# Substitutions in a minibinder against a pyrophosphokinase

The target was 2-amino-4-hydroxy-6-hydroxymethyldihydropteridine pyrophosphokinase from Spirochaetota.

Target sequence: MEVVTLGLGANRSFNNSSPVQTLLLAVRALRTVLSDLRFSSVYQTGALYVTDQADFYNMIVRGGFEGSPQTLLSCIHDIENRYGRDRSQEVRNGPRTLDIDIELFGNTLVHQKNLIIPHERMLERAFVLVPLVEILRNSADTERSGLSLYESCLEREAVSAQKISKFLDAAEFQAQL

Starting binder sequence: DRDRDRDDELLRELIEYAKEYLKENPGSKELGDLEIVIQLAAVIYIRRRRNDDDDDDYYRRRR

Every structure and binding outcome described here was predicted by computer, and none was measured.

## Trial 1: glutamate 13 to proline, alanine 42 to glutamate, isoleucine 44 to leucine

These binder substitutions brought a large predicted loss against the starting design, and no reliable binding pose emerged. Glu13 had rested against the target's Arg156 and Ala42 against its Leu109, while Ile44 had only grazed the target. Proline may have disrupted the first helix, and Glu42 probably put a charge beside a hydrophobic side chain.

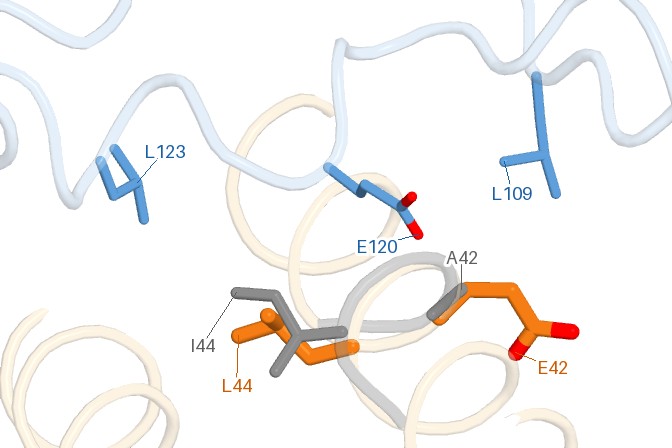
Isoleucine 44 to leucine and alanine 42 to glutamate, with old side chains gray, new ones orange, and target Leu109, Glu120 and Leu123 blue. Dashes in these pictures mark polar contacts in a single prediction; a bond that most other predictions lack is treated as absent in the text.

## Trial 2: leucine 10 to glutamine, isoleucine 36 to alanine, leucine 40 to valine, alanine 42 to glycine

The predicted loss was large, and the binder could not be placed with confidence. Leu40 had covered the target's Pro118, Met122 and Leu123, Ile36 its Leu104, and Leu10 its Glu124 and Arg156. Smaller or more polar replacements plausibly removed too much hydrophobic surface, while glycine may have loosened the second helix.

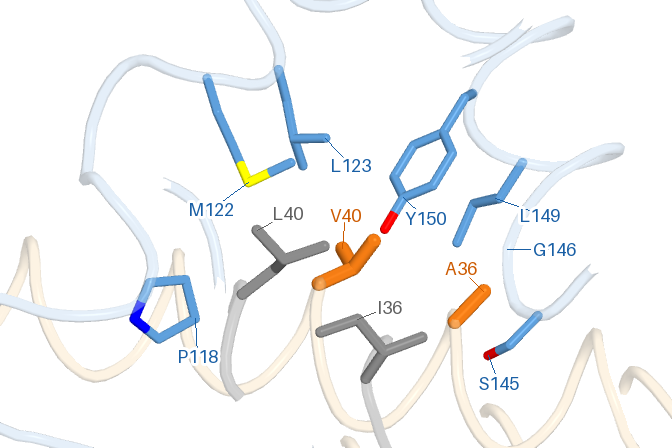
Leucine 40 to valine and isoleucine 36 to alanine, near target Pro118, Met122, Leu123 and Gly146.

## Trial 3: glutamate 13 to tyrosine, glutamate 35 to aspartate, arginine 47 to aspartate

A predicted loss followed, with a shifted pose. Arg47 had formed a salt bridge with the target's Glu124 and a hydrogen bond to its Glu120 backbone, whereas Asp47 set a negative charge beside that same Glu120. The shorter Asp35 scarcely reached target Asn107. These costs apparently outweighed new hydrogen bonds from Tyr13 to target Ser152.

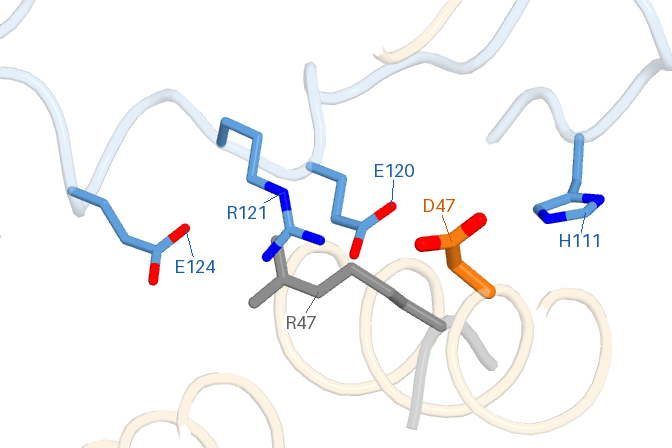
Arginine 47 to aspartate, near target Glu120, Arg121 and Glu124.

## Trial 4: glutamine 39 to tyrosine, leucine 40 to tyrosine, arginine 50 to tyrosine

The tyrosines produced a large predicted loss and left the pose uncertain. Gln39 and Leu40 had both leaned on the target's Pro118, where neighbouring rings with polar hydroxyls may have been hard to accommodate. Replacing Arg50 also removed the charge that had paired with target Glu120.

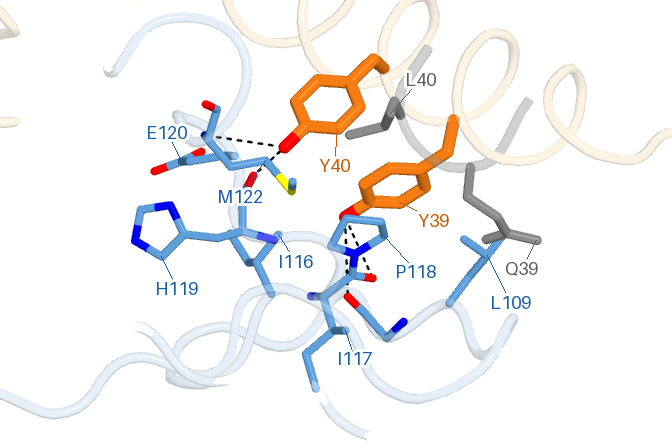
Leucine 40 to tyrosine and glutamine 39 to tyrosine, near target Leu109, Pro118 and Met122.

## Trial 5: leucine 10 to arginine, valine 43 to phenylalanine, arginine 47 to tyrosine

This variant showed a large predicted loss, with no dependable model of the complex. Val43 had fitted against the target's Ile116 and Glu120, a space perhaps too tight for phenylalanine. Uncharged Tyr47 could not reproduce the salt bridge to target Glu124.

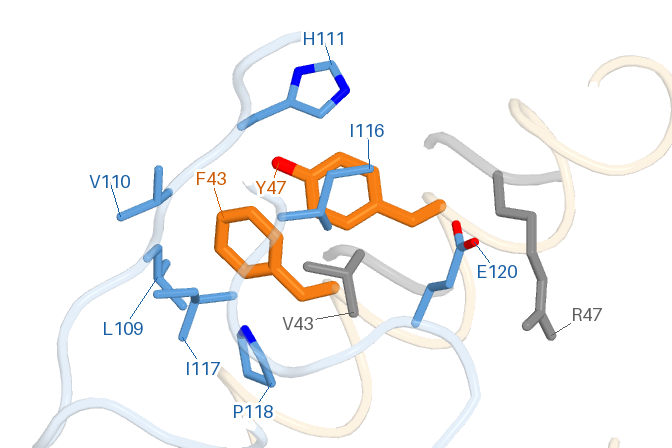
Valine 43 to phenylalanine and arginine 47 to tyrosine, near target His111, Ile116 and Glu120.

## Trial 6: tyrosine 17 to phenylalanine, aspartate 33 to glutamate, leucine 40 to phenylalanine

Together these gave a predicted gain, and all were carried forward as the new running best. Phe40 kept leucine's contacts with the target's Pro118, Met122 and Leu123 and extended to its Leu149 and Tyr150. Phe17 gave up a hydrogen bond to the target's Leu149 backbone but lay against its Ser148, Leu149 and Ser152. Glu33 preserved the hydrogen bond to the backbone of target Gly146 and added packing there.

Elsewhere, binder Arg6 gained a salt bridge to target Glu124, while binder Glu9 lost its pairing with target Arg156. Fuller coverage of the hydrophobic patch was a plausible reason for the gain, although no substitution was tested alone.

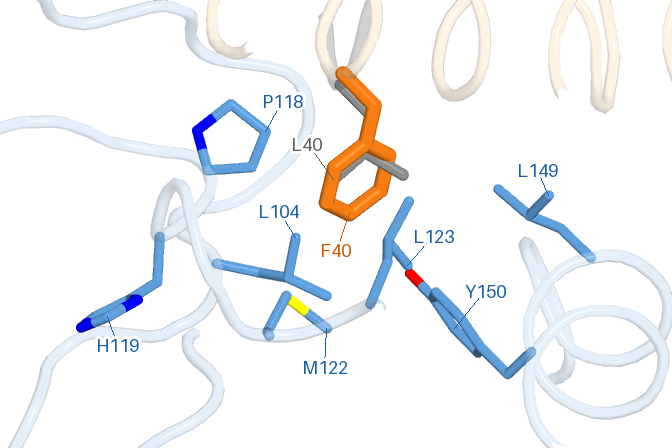
Leucine 40 to phenylalanine, among target Pro118, Met122, Leu123, Leu149 and Tyr150.

## Trial 7: arginine 6 to methionine, leucine 14 to methionine, arginine 50 to valine, arginine 62 to lysine

Against the new running best, this was a large predicted loss. The salt bridges from Arg6 to target Glu124 and from Arg50 to target Glu120 both disappeared, suggesting that these charge pairs mattered. Met14 also lost leucine's packing against target Leu149, and Lys62 merely brushed the surface.

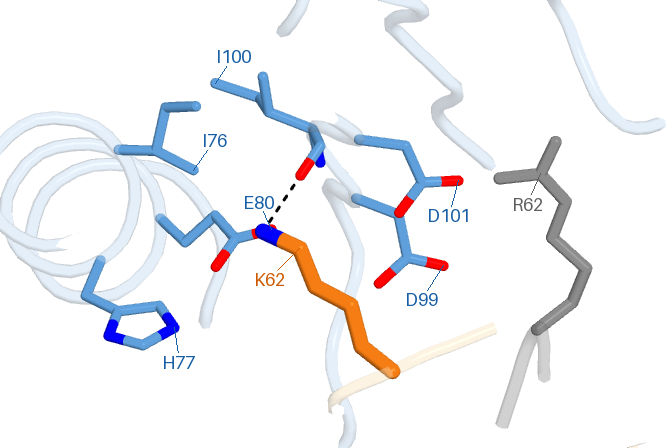
Arginine 62 to lysine, with the old binder overlaid on the new pose, near target Asp99, Ile100 and Asp101.

## Trial 8: glutamine 39 to valine, isoleucine 46 to threonine, aspartate 55 to asparagine, tyrosine 59 to isoleucine

The result was a predicted loss. Val39 touched the target's Leu109 and Pro118 but could not supply glutamine's hydrogen bond to its Asn107 backbone. Thr46 still met target His111, though with a smaller, more polar side chain. Either change could have contributed, while binder positions 55 and 59 made little or no contact.

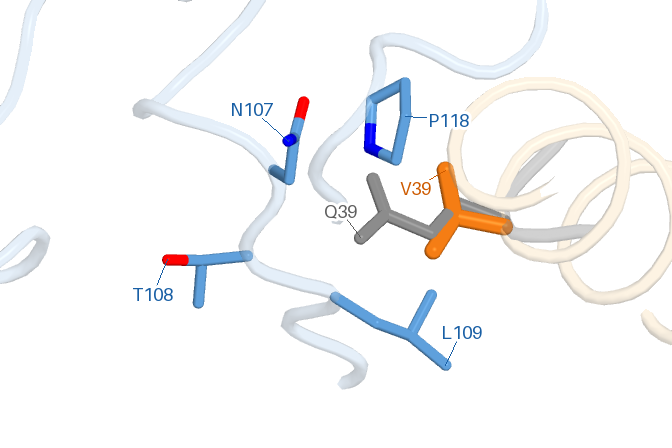
Glutamine 39 to valine, near target Asn107, Leu109 and Pro118.

## Trial 9: isoleucine 36 to proline, valine 43 to leucine, aspartate 54 to tyrosine

A large predicted loss accompanied these substitutions. Leu43 reached more of the target than valine had, adding its Leu109, His111 and Pro118, but the binder moved and Phe40 came away from target Leu149 and Tyr150. Proline within the helix or extra bulk at position 43 may have forced the shift, trading local contacts for packing elsewhere.

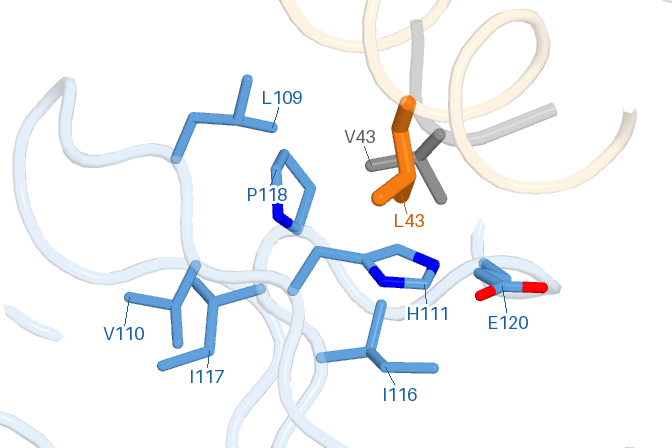
Valine 43 to leucine, near target Leu109, His111, Ile116 and Pro118.

## Trial 10: glutamate 9 to alanine, glutamate 13 to alanine, arginine 61 to proline, arginine 63 to asparagine

This set yielded a predicted gain and was carried forward whole into the running best. Ala13 stayed against target Arg156 without glutamate's salt bridge, Ala9 and Asn63 only skimmed the target, and Pro61 made no lasting contact. Binder Arg62 gained a salt bridge to target Glu80, though it also approached the positive target Arg96.

The contacts did not clearly explain the gain. Alanine may have steadied the first helix, or the altered tail may have positioned Arg62 more favorably.

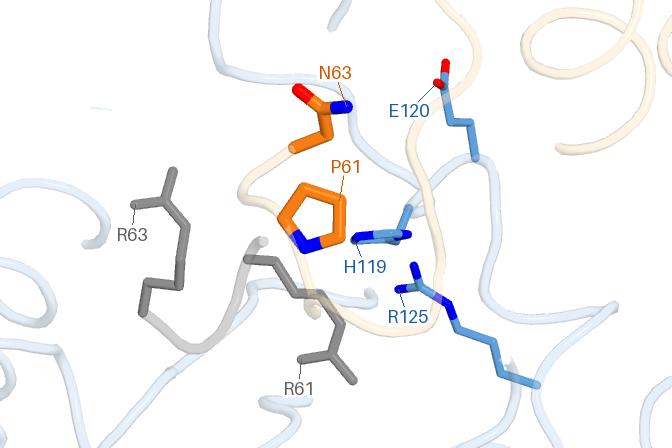
Arginine 63 to asparagine and arginine 61 to proline, with the old binder overlaid on the new pose, near target His119, Glu120 and Arg125.

## Trial 11: phenylalanine 17 to valine, glutamine 39 to asparagine, alanine 42 to proline, tyrosine 58 to phenylalanine

The design suffered a large predicted loss and had no trustworthy pose. Phe17 had spanned the target's Ser148, Leu149 and Ser152, and Gln39 had bonded to its Asn107 backbone. Both shorter replacements may have fallen out of reach, and Pro42 probably distorted the second helix.

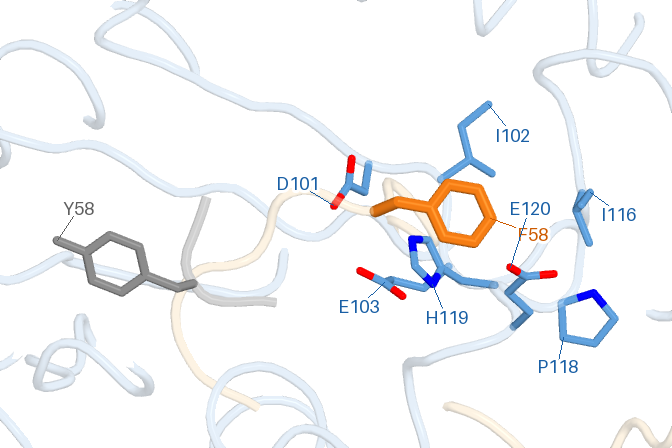
Tyrosine 58 to phenylalanine, with the variant overlaid on the earlier pose, near target Asp101, Glu103 and His119.

## Trial 12: alanine 13 to tyrosine, phenylalanine 17 to asparagine, glutamine 39 to glutamate

Here the predicted loss was large. Asn17 hardly reached the target surface that phenylalanine had covered. Glu39 remained against target Pro118 but, lacking glutamine's amide donor, lost the hydrogen bond to the target's Asn107 backbone. As in trial 3, hydrogen bonds from Tyr13 to target Ser152 did not appear to compensate.

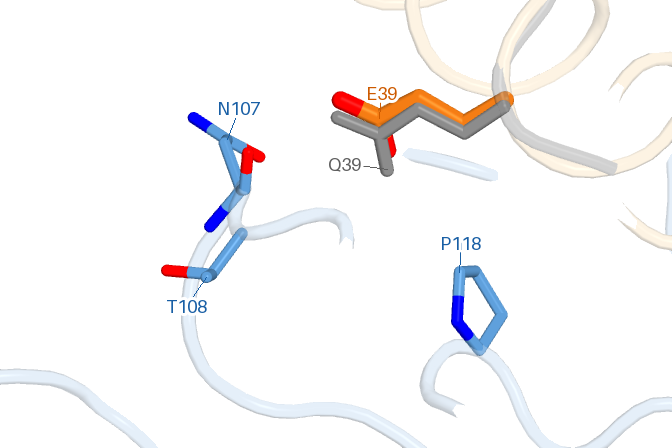
Glutamine 39 to glutamate, near target Asn107, Thr108 and Pro118.

## Trial 13: aspartate 54 to glutamate, aspartate 57 to glutamine, arginine 60 to leucine

Predicted binding was essentially unchanged, and the running best was retained. None of these binder tail positions held a steady contact before or after. The salt bridge from Arg62 to target Glu80 vanished without evident cost, suggesting that it contributed little.

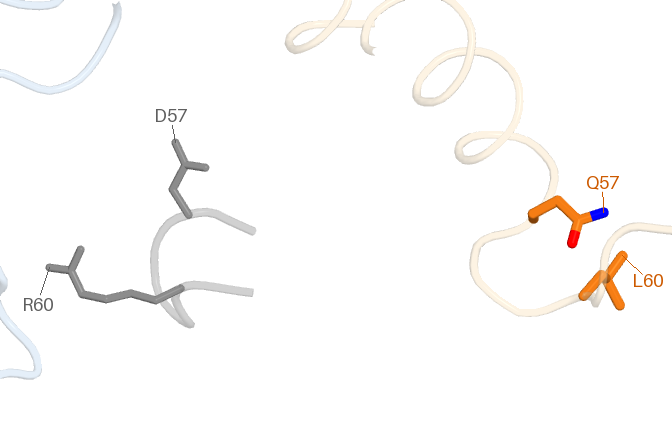
Aspartate 57 to glutamine and arginine 60 to leucine, with the old binder overlaid on the new pose and no target residue close enough to draw.

## Trial 14: leucine 14 to arginine, phenylalanine 17 to leucine, glutamate 33 to aspartate

These changes led to a large predicted loss, leaving the binder's placement unresolved. Leu14 had sat near the target's Leu123 and Leu149, probably a poor setting for a charge, and Leu17 lacked the broad aromatic face of phenylalanine. Asp33 seemed a less likely cause, having bonded to target Gly146 in the starting design.

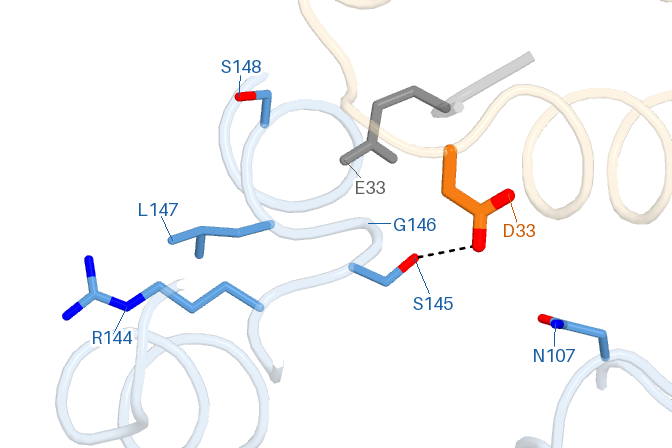
Glutamate 33 to aspartate, near target Ser145, Gly146 and Ser148.

## Trial 15: phenylalanine 17 to serine, aspartate 55 to glutamate, tyrosine 58 to leucine, tyrosine 59 to tryptophan

The outcome was a large predicted loss. Of phenylalanine's contacts, Ser17 retained only a faint touch on target Leu149. Because the substituted tail positions had little contact before or after, removal of the ring at binder position 17 was the likeliest explanation.

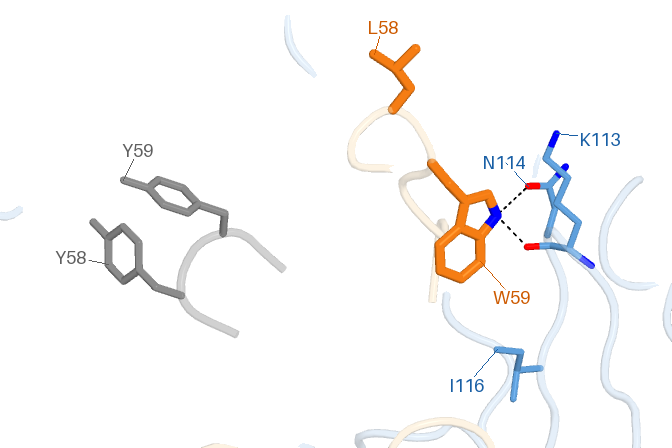
Tyrosine 59 to tryptophan and tyrosine 58 to leucine, with the old binder overlaid on the new pose, near target Lys113, Asn114 and Ile116.

## Trial 16: phenylalanine 40 to leucine, arginine 47 to phenylalanine, tyrosine 58 to arginine

A large predicted loss resulted, without a convincing pose. Leu40 had supported a pose in the starting design, so its return was unlikely to be the whole cause. Phe47 could make neither arginine's hydrogen bond to target Glu120 nor its salt bridge to target Glu124, so polar and hydrophobic anchors were probably weakened together.

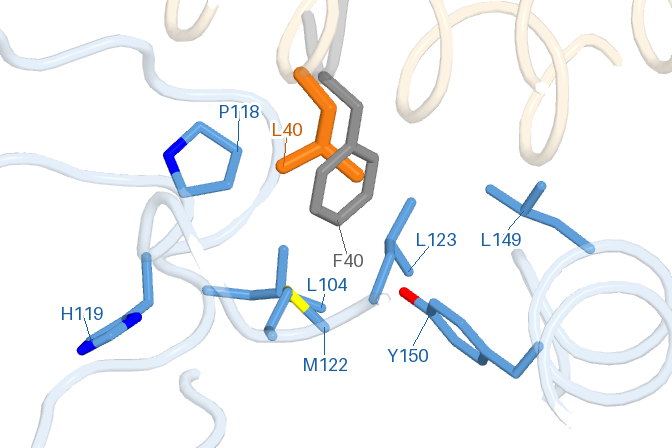
Phenylalanine 40 to leucine, among target Pro118, Met122, Leu149 and Tyr150.

## Trial 17: arginine 6 to lysine, glutamate 33 to proline, arginine 47 to tyrosine, aspartate 55 to glycine

This combination gave a large predicted loss and displaced the binder. In place of the arginine salt bridges, Lys6 only grazed target Glu124 and Tyr47 only grazed target Glu120. Binder Arg50 lost its bridge too, and Pro33 made no hydrogen bond to target Gly146. The polar network that positioned the binder seemed to have unravelled.

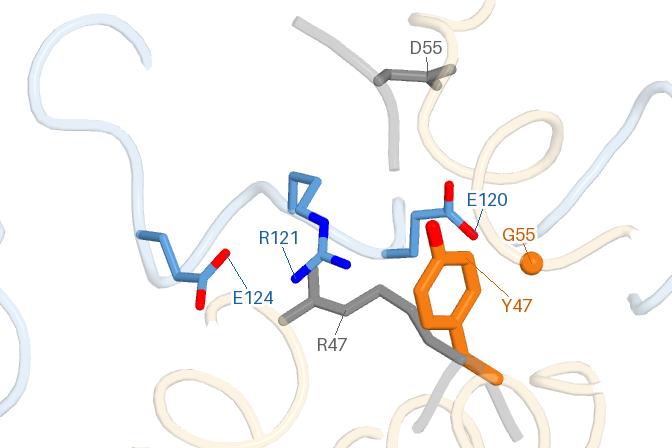
Arginine 47 to tyrosine and aspartate 55 to glycine, near target Glu120, Arg121 and Glu124.

## Trial 18: phenylalanine 40 to isoleucine, isoleucine 46 to valine, tyrosine 58 to phenylalanine, arginine 60 to lysine

Although chemically mild, these substitutions caused a large predicted loss, and no pose was credible. Isoleucine, branched close to the backbone, probably could not span the target patch from Pro118 to Tyr150 as Phe40 had. Val46 also offered less surface to target His111, while binder positions 58 and 60 had no stable contacts to lose.

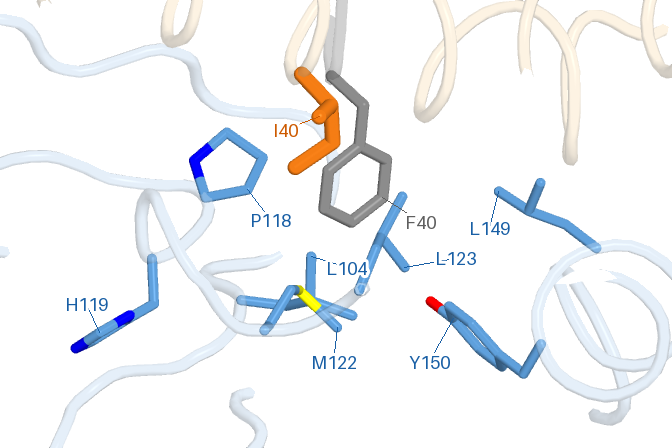
Phenylalanine 40 to isoleucine, among target Pro118, Met122, Leu149 and Tyr150.

## The overall best design

The best design came from trial 10 and represented a predicted gain over the start, with a confidently modelled interface. It combined Phe17, Glu33 and Phe40 from trial 6 with Ala9, Ala13, Pro61 and Asn63.

Final binder sequence: DRDRDRDDALLRALIEFAKEYLKENPGSKELGELEIVIQFAAVIYIRRRRNDDDDDDYYRPRN

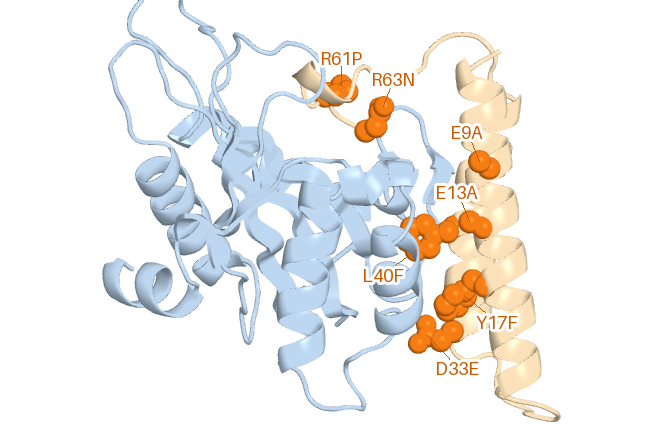
The whole final complex, with the target pale blue, the binder pale orange, and side chains that differ from the start as orange spheres.

## What this target wants from a binder

The predictions favored aromatic coverage of the target's hydrophobic patch, with binder Phe40 against its Pro118, Met122, Leu123, Leu149 and Tyr150, and binder Phe17 against its Ser148, Leu149 and Ser152. Beside these, the best design kept a compact Val43 against target Ile116 and a hydrophobic Ile46 against target His111.

Around that core, they favored arginines at binder positions 6, 47 and 50, facing target Glu120 and Glu124. They also favored hydrogen bonds to the target's backbone, from Gln39 to its Asn107 and from Glu33 to its Gly146. Binder tail positions 54, 57 and 60 appeared tolerant of change.

The predictions argued against proline within the helices, smaller side chains at binder positions 17 and 40, charges beside hydrophobic target residues, and replacing Arg47. Because substitutions always came in groups, each of these preferences remained an inference.